# A nanobody against a NERD domain-containing protein

The starting design is a 117-residue nanobody that sits across a helical stretch and a nearby strand of a NERD domain-containing protein from Streptomycetaceae.

Target, possibly a single domain: MGESATLERLQTSGYTNITREVRFKNSQGDVFRADFVAQDPSGNWVAVEVKTGRGASLTDNQRLGYAELGHGGAILNTSRLPGLKKGSNVTMKVEVDLWHCPDCGP

Starting design: QVQLQESGGGLVQAGGSLRLSCAASGSILNIYSVGWYRQAPGKQRELVAVIAGEITYAADSVKGRFTISRDNAKNTVYLQMDSLRPEDTAVYYCNAKVFGGGPQSYWGQGTQVTVSS

Folding the sequences together gives this model.
Amino acid sequence: MGESATLERLQTSGYTNITREVRFKNSQGDVFRADFVAQDPSGNWVAVEVKTGRGASLTDNQRLGYAELGHGGAILNTSRLPGLKKGSNVTMKVEVDLWHCPDCGP
Amino acid sequence: QVQLQESGGGLVQAGGSLRLSCAASGSILNIYSVGWYRQAPGKQRELVAVIAGEITYAADSVKGRFTISRDNAKNTVYLQMDSLRPEDTAVYYCNAKVFGGGPQSYWGQGTQVTVSS
Repeated sequence: MGESATLERLQTSGYTNITREVRFKNSQGDVFRADFVAQDPSGNWVAVEVKTGRGASLTDNQRLGYAELGHGGAILNTSRLPGLKKGSNVTMKVEVDLWHCPDCGP
Repeated sequence: QVQLQESGGGLVQAGGSLRLSCAASGSILNIYSVGWYRQAPGKQRELVAVIAGEITYAADSVKGRFTISRDNAKNTVYLQMDSLRPEDTAVYYCNAKVFGGGPQSYWGQGTQVTVSS
């Protein structure tokens, strides 16, 4: 439910180049993954983390990775994003979509 | 343009507390994230804590002792430093990241924190 709701929001809000499950490397060399990366209507790349249910939390690896992606940059670990090179240091905003779903768990 | 003004540094005994402030002014609508960094003499600057959107992070060396927070009404980010140790002695810098037409970042001048044993 949460990922499909986010996809619908991105599509109806004018985001383009919506790409699922995009991997990055943090400063410790560990891989972390955004649920989506897409370009907003102004063409800026945005990473989206989807949370469903209460109490879902990021691991320490994800917290570092997302903090760096949004602040100091993280290493892009894919070639699937038009105009961006795998291995480059990229910085982008991180949006968190929290979807309340009594039946989605946890 | 964005200006950052740091405050709250000083001398404190081990076990004590300080609260650093990073106040932003200017074209502040585009500030997405603020990070606190520190640099001790002879060491590389290291990230201490970040607030970026709804995400917060604190480095392992300060986790549980330092808390980053934001007051959007005052356009100020705080670093609450509790249970201070002599190894926390450093110049602390805030850095704001601004998006819109490409990433830009702004640094404060730094504030000295000295923890005596």

All structures and binding effects here are computed, not measured. Numbering is sequential along each chain and follows no antibody scheme.

In CDR2, Val50, Ile55 and Tyr57 line the target's helical face. Binder residues Ser33, Gly35, Tyr37, Asn95 and Lys97 hydrogen-bond to target His71, while Tyr32 and Phe99 cover the target's Thr91 to Val94 segment. Framework Lys63 forms a salt bridge with target Asp60.

Each mutant carries replacements in the nanobody and is compared with the working design, the best so far.

## Tyr57 to Arg

Tyr57 in CDR2 rests against target Arg63, Leu64 and Ala67. Judged against the working design, the arginine mutant's predicted hold is far looser. It cannot be placed reliably, and tyrosine stays. Trading an aromatic ring for a positive charge beside target Arg63 probably costs packing and adds repulsion.

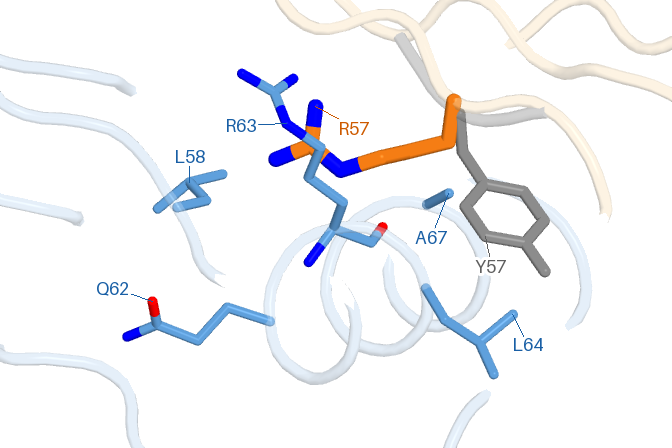
Tyr57 to Arg, laid onto the earlier pose, with the old side chain gray, the new one orange, and target Leu58, Gln62, Arg63, Leu64 and Ala67 blue. Only one of the repeated predictions is pictured each time, with dashes for its possible hydrogen bonds; the text counts only contacts that most of the models share.

## Val34 to His

Val34 in CDR1 only grazes target His71. According to the prediction, the histidine mutant binds far worse than the working design. No dependable pose emerges, and valine stays. A larger, polar ring may disturb the neighbouring binder residues that hold His71.

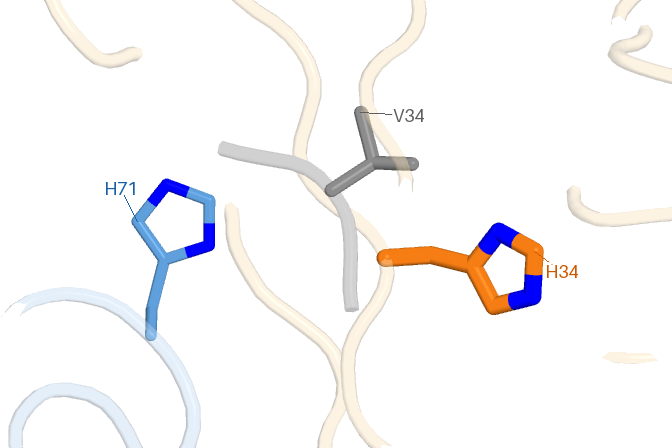
Val34 to His, with target His71.

## Tyr57 to Trp

This replacement enlarges the ring lying on target Arg63, Leu64 and Ala67. Our model suggests that it enhances recognition of the target, and Trp57 enters the working design. Tryptophan meets the same residues, so the gain plausibly comes from covering them more fully.

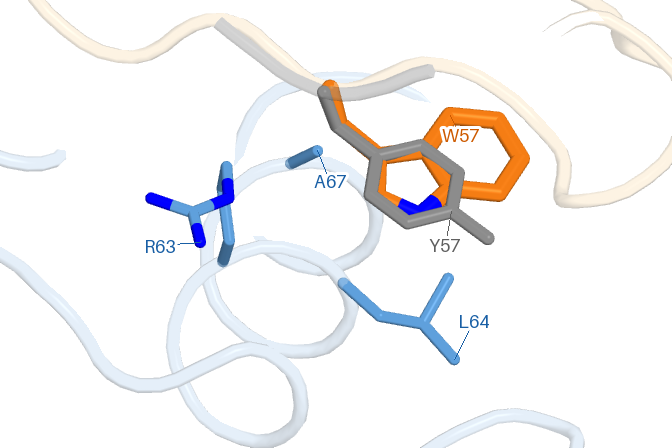
Tyr57 to Trp, with target Arg63, Leu64 and Ala67.

## Gly101 to Trp

Gly101 in CDR3 makes no lasting target contact. With tryptophan in place, predicted engagement is far worse than for the working design. The pose is uncertain, and glycine stays. Contacts offer no explanation, though the loop may need glycine's flexibility or small size.

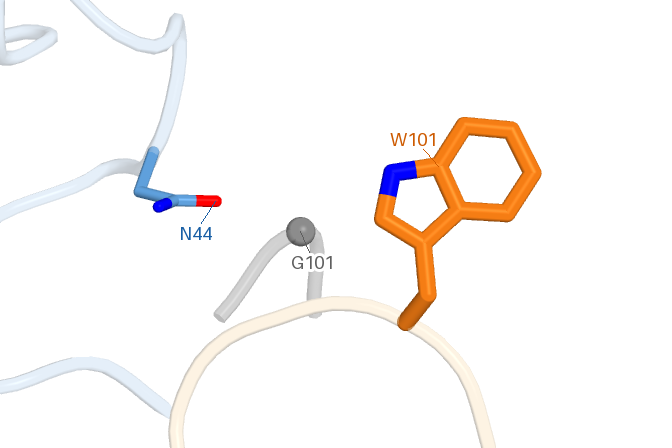
Gly101 to Trp, laid onto the earlier pose, with target Asn44.

## Gly35 to Ala

Gly35 in CDR1 touches target His71 only lightly in the working design. The alanine mutant's computed hold is far looser. It has no reliable placement, so glycine remains. Even a methyl group may crowd the space around His71.

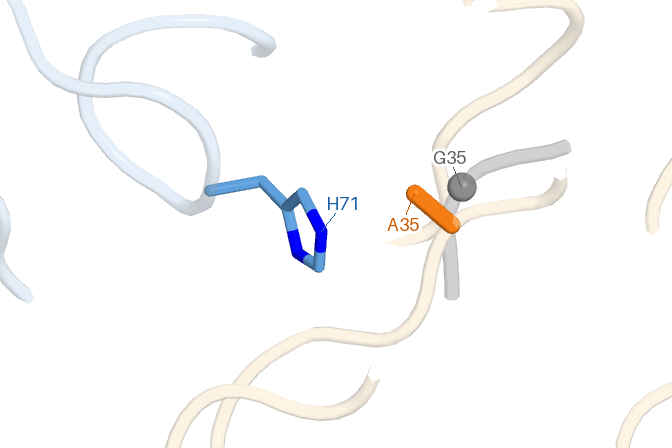
Gly35 to Ala, with target His71.

## Gly102 to Leu

Gly102 in CDR3 has no consistent partner on the target. The leucine mutant is predicted to bind far worse than the working design. Its pose is unresolved, and glycine stays. With no contact to lose, a change in loop shape is a possible cause.

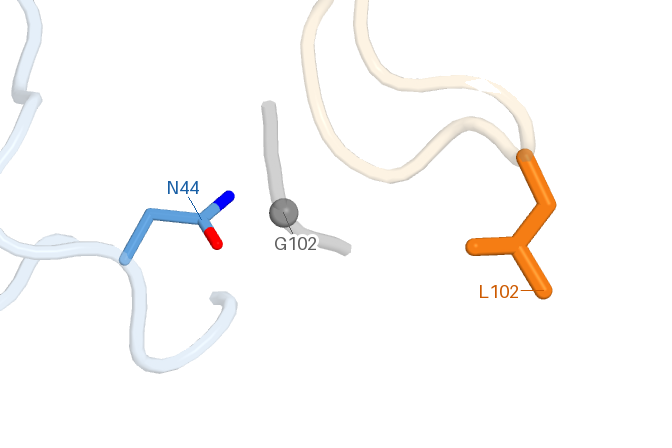
Gly102 to Leu, laid onto the earlier pose, with target Asn44.

## Tyr32 to Asn

Tyr32 in CDR1 leans on target Gly70 and Lys93 and hydrogen-bonds to the backbone of target Val94. Our model suggests that asparagine greatly enhances recognition, and it is carried forward.

Asn32 keeps the Lys93 contact and the Val94 bond but no longer lies against Gly70. Binder Ala52 now reaches target Val94, while binder Ser33 loses its packing against target His71. The smaller amide may let the loops settle differently while still pairing with the target's backbone.

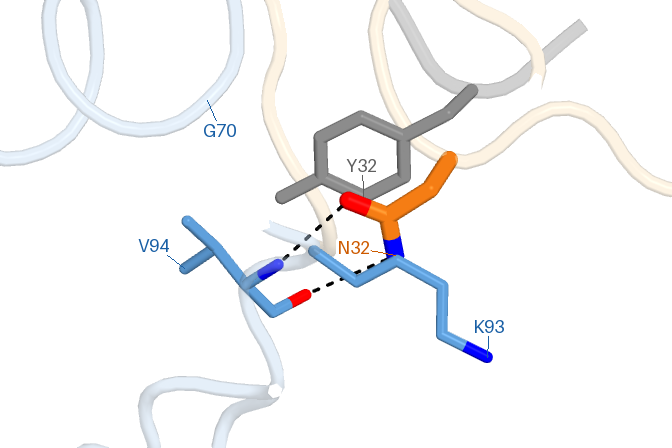
Tyr32 to Asn, with target Gly70, Lys93 and Val94.

## Glu54 to Leu

Glu54 in CDR2 just brushes target Val96. With leucine in place, the target is predicted to be engaged about as well as by the working design, which keeps glutamate. Leu54 settles against Val96, and binder Pro103 meets target Thr91, so added contacts need not improve a prediction.

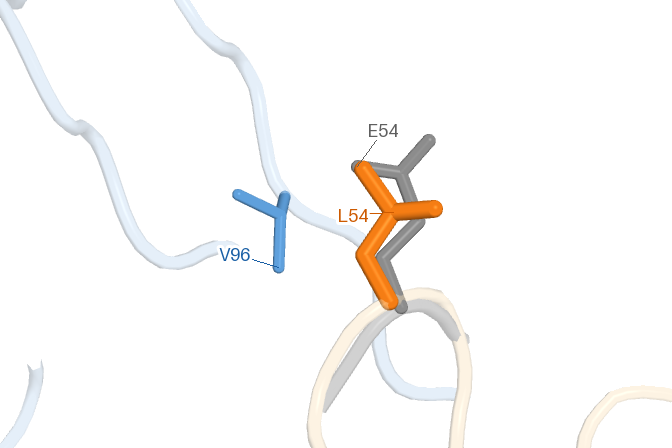
Glu54 to Leu, with target Val96.

## Ile28 to Val, Leu29 to Ser, Gly53 to Ala and Lys97 to Val

Ile28 and Leu29 in CDR1 make no sustained contact, and Gly53 in CDR2 skims target Val94. Lys97 in CDR3 lies against target His71 and hydrogen-bonds to its backbone. Judged against the working design, this mutant's predicted hold is firmer, and all four replacements are kept.

Val28 and Ser29 remain off the interface. Ala53 contacts target Val94, and Val97 retains the His71 packing without the bond. Binder Asn32 gains hydrogen bonds to the target backbone at Gly70 and Met92, and binder Ser33 regains its His71 packing. Compact nonpolar side chains may fit more snugly, but no single replacement can be credited.

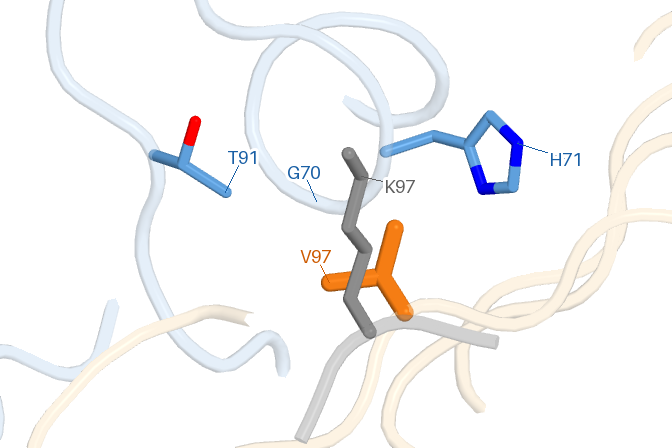
Lys97 to Val, with target Gly70, His71 and Thr91.

## Val50 to Tyr, Trp57 to Val, Phe99 to Gln and Gly101 to Leu

In CDR2, Val50 contacts target Ala67 and His71, and Trp57 covers target Arg63, Leu64 and Ala67. In CDR3, Phe99 spans target Asn44 and Thr91 to Lys93, while Gly101 grazes Asn44. According to the prediction, this mutant binds far worse, and it is set aside. No trustworthy pose results. Lost aromatic packing, crowding at position 50 or a strained CDR3 could each contribute.

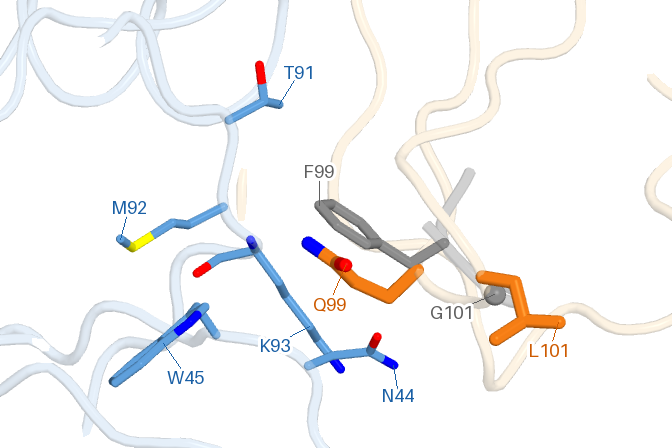
Phe99 to Gln and Gly101 to Leu, with target Asn44, Trp45, Thr91, Met92 and Lys93.

## Val50 to Asn, Ala52 to Lys, Val97 to Pro and Gly100 to Ser

Binder Val50 touches target Ala67 and, like binder Val97, target His71. Ala52 in CDR2 meets target Val94, and the backbone of Gly100 in CDR3 hydrogen-bonds to target Asn44. Our model suggests that these replacements severely hinder recognition, and none is kept. The pose is unreliable. Polar groups at nonpolar contacts, or a backbone distorted by proline, could be responsible.

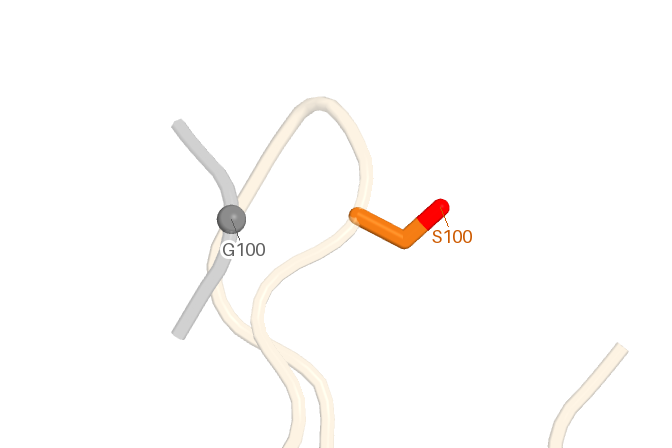
Gly100 to Ser, laid onto the earlier pose, with no target residue close enough to draw.

## Phe99 to Leu

Phe99 in CDR3 sits against target Asn44, Thr91, Met92 and Lys93. With leucine in place, modelled engagement is worse than for the working design, so phenylalanine stays.

Leu99 keeps all but Asn44. Elsewhere, binder Asn32 loses its bond to target Val94, binder Ala53 its packing there, and framework Tyr37 its packing against target His71. The broad ring seems to steady the interface beyond its own contacts.

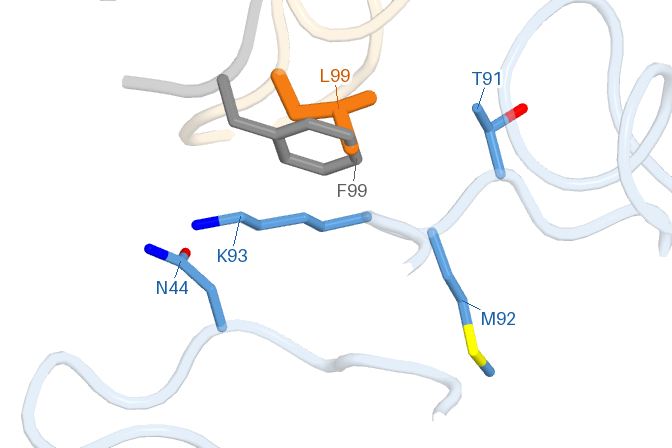
Phe99 to Leu, with target Asn44, Thr91, Met92 and Lys93.

## Gly100 to Arg

Gly100 in CDR3 hydrogen-bonds through its backbone to target Asn44. Judged against the working design, the arginine mutant's predicted hold is about the same, and glycine stays. Arg100 finds no stable contact, which suggests that the bond is dispensable.

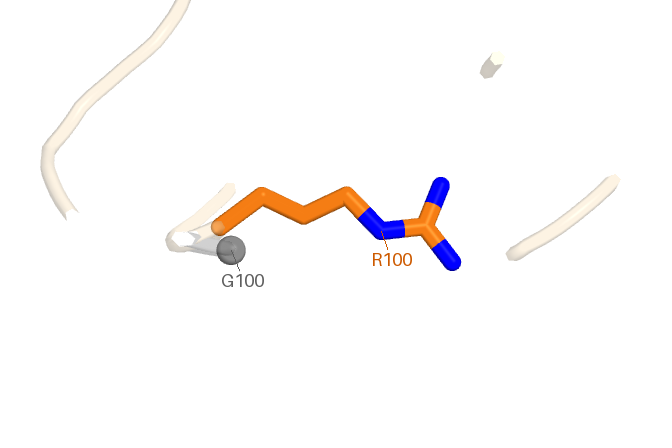
Gly100 to Arg, with no target residue close enough to draw.

## Ala52 to Val, Ala53 to Ser, Trp57 to Leu and Val97 to Gly

Both CDR2 alanines touch target Val94, Trp57 covers the target helix, and Val97 in CDR3 meets target His71. The mutant is predicted to bind worse than the working design and is dropped.

Val52 adds contacts with target Ala67 and Gly70, Ser53 and Leu57 keep the old partners, and Gly97 scarcely reaches His71. Binder Tyr37 loses packing against His71, binder Val50 leaves Ala67, and binder Thr56 loses its backbone bond to target Arg63. Reduced bulk at 57 and 97 may be the cause, though neither is isolated.

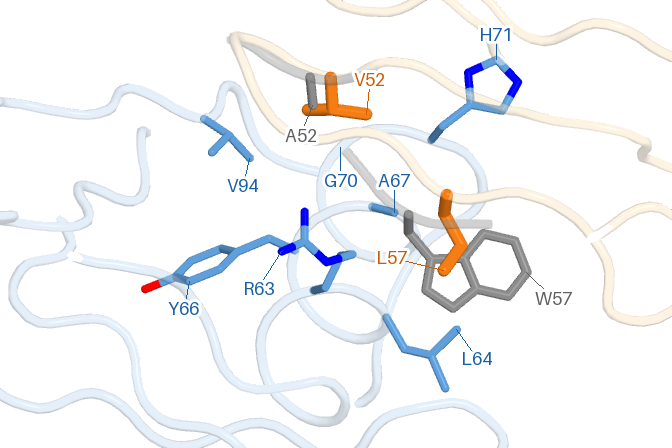
Trp57 to Leu and Ala52 to Val, with target Arg63, Leu64, Tyr66, Ala67, Gly70, His71 and Val94.

## Pro103 to Gly

Pro103 in CDR3 rests on target Thr91. Our model suggests that glycine hinders recognition, so proline stays. Gly103 makes no lasting contact, binder Phe99 leaves Thr91, and binder Gly100 loses its bond to target Asn44. Proline's rigidity probably helps position the loop.

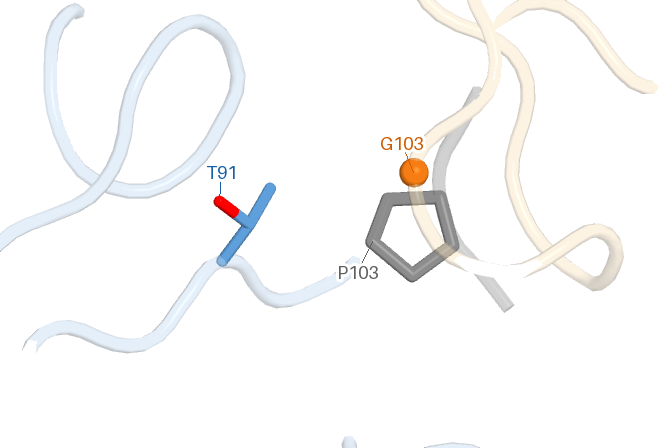
Pro103 to Gly, with target Thr91.

## Asn30 to Ser, Ala52 to Val and Glu54 to Leu

Asn30 in CDR1 has no regular target contact. In CDR2, Ala52 meets target Val94 and Glu54 brushes target Val96. With these replacements in place, predicted engagement is better than for the working design, and all three are kept.

Ser30 stays off the interface, Val52 contacts Val94, and Leu54 lies against Val96. A fuller nonpolar surface over the strand may help. However, Glu54 to Leu alone was neutral in an earlier design, so the gain belongs to the set.

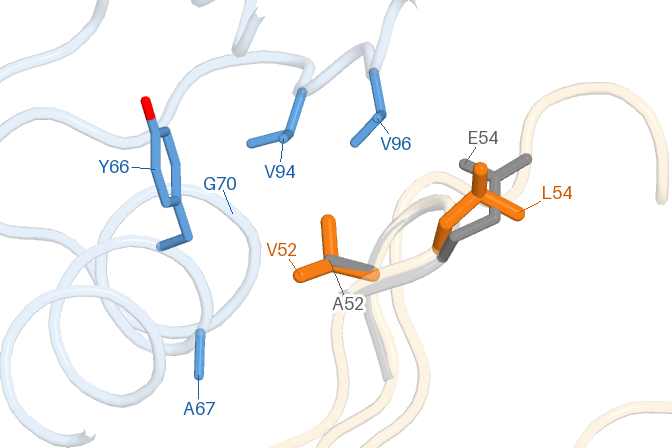
Ala52 to Val and Glu54 to Leu, with target Tyr66, Ala67, Gly70, Val94 and Val96.

## The final design and what the predictions favor

That mutant is the overall best: QVQLQESGGGLVQAGGSLRLSCAASGSVSSINSVGWYRQAPGKQRELVAVIVALITWAADSVKGRFTISRDNAKNTVYLQMDSLRPEDTAVYYCNAVVFGGGPQSYWGQGTQVTVSS

It differs from the start at Val28, Ser29, Ser30, Asn32, Val52, Ala53, Leu54, Trp57 and Val97. Its interface is modelled with confidence, and its predicted binding is far better than the starting design's.

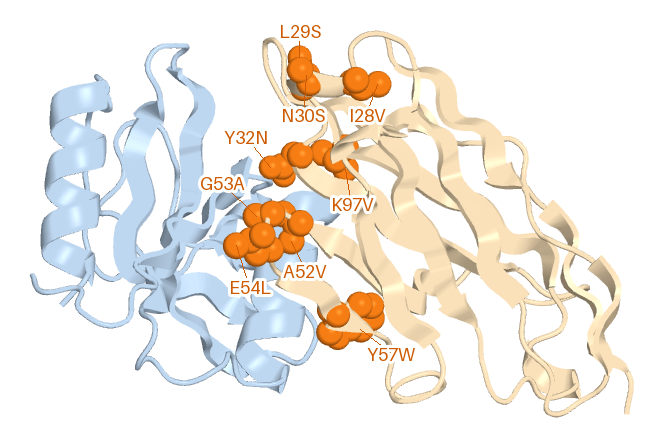
The final complex, with the target pale blue, the binder pale orange and side chains that differ from the start as orange spheres.

The predictions favor aromatic rings at binder positions 57 and 99: tryptophan over target Arg63, Leu64 and Ala67, and phenylalanine over target Asn44 and Thr91 to Lys93. At binder position 32, they strongly prefer asparagine to tyrosine, its amide pairing with the target's backbone. They also favor a nonpolar run at binder positions 52 to 55 along target Val94 to Val96, although the gains there come from combined replacements.

The best design surrounds target His71 with hydrogen-bonding Ser33, Tyr37 and Asn95 and compact Val50 and Val97. It also keeps Thr56 bonded to target Arg63 and Lys63 paired with target Asp60, though neither is tested by replacement.

In the binder, the predictions argue against histidine at 34, even alanine at 35, arginine at 57, leucine at 99, bulky residues in place of Gly101 or Gly102, and glycine in place of Pro103. Little direct contact with this target does not make a position free to change.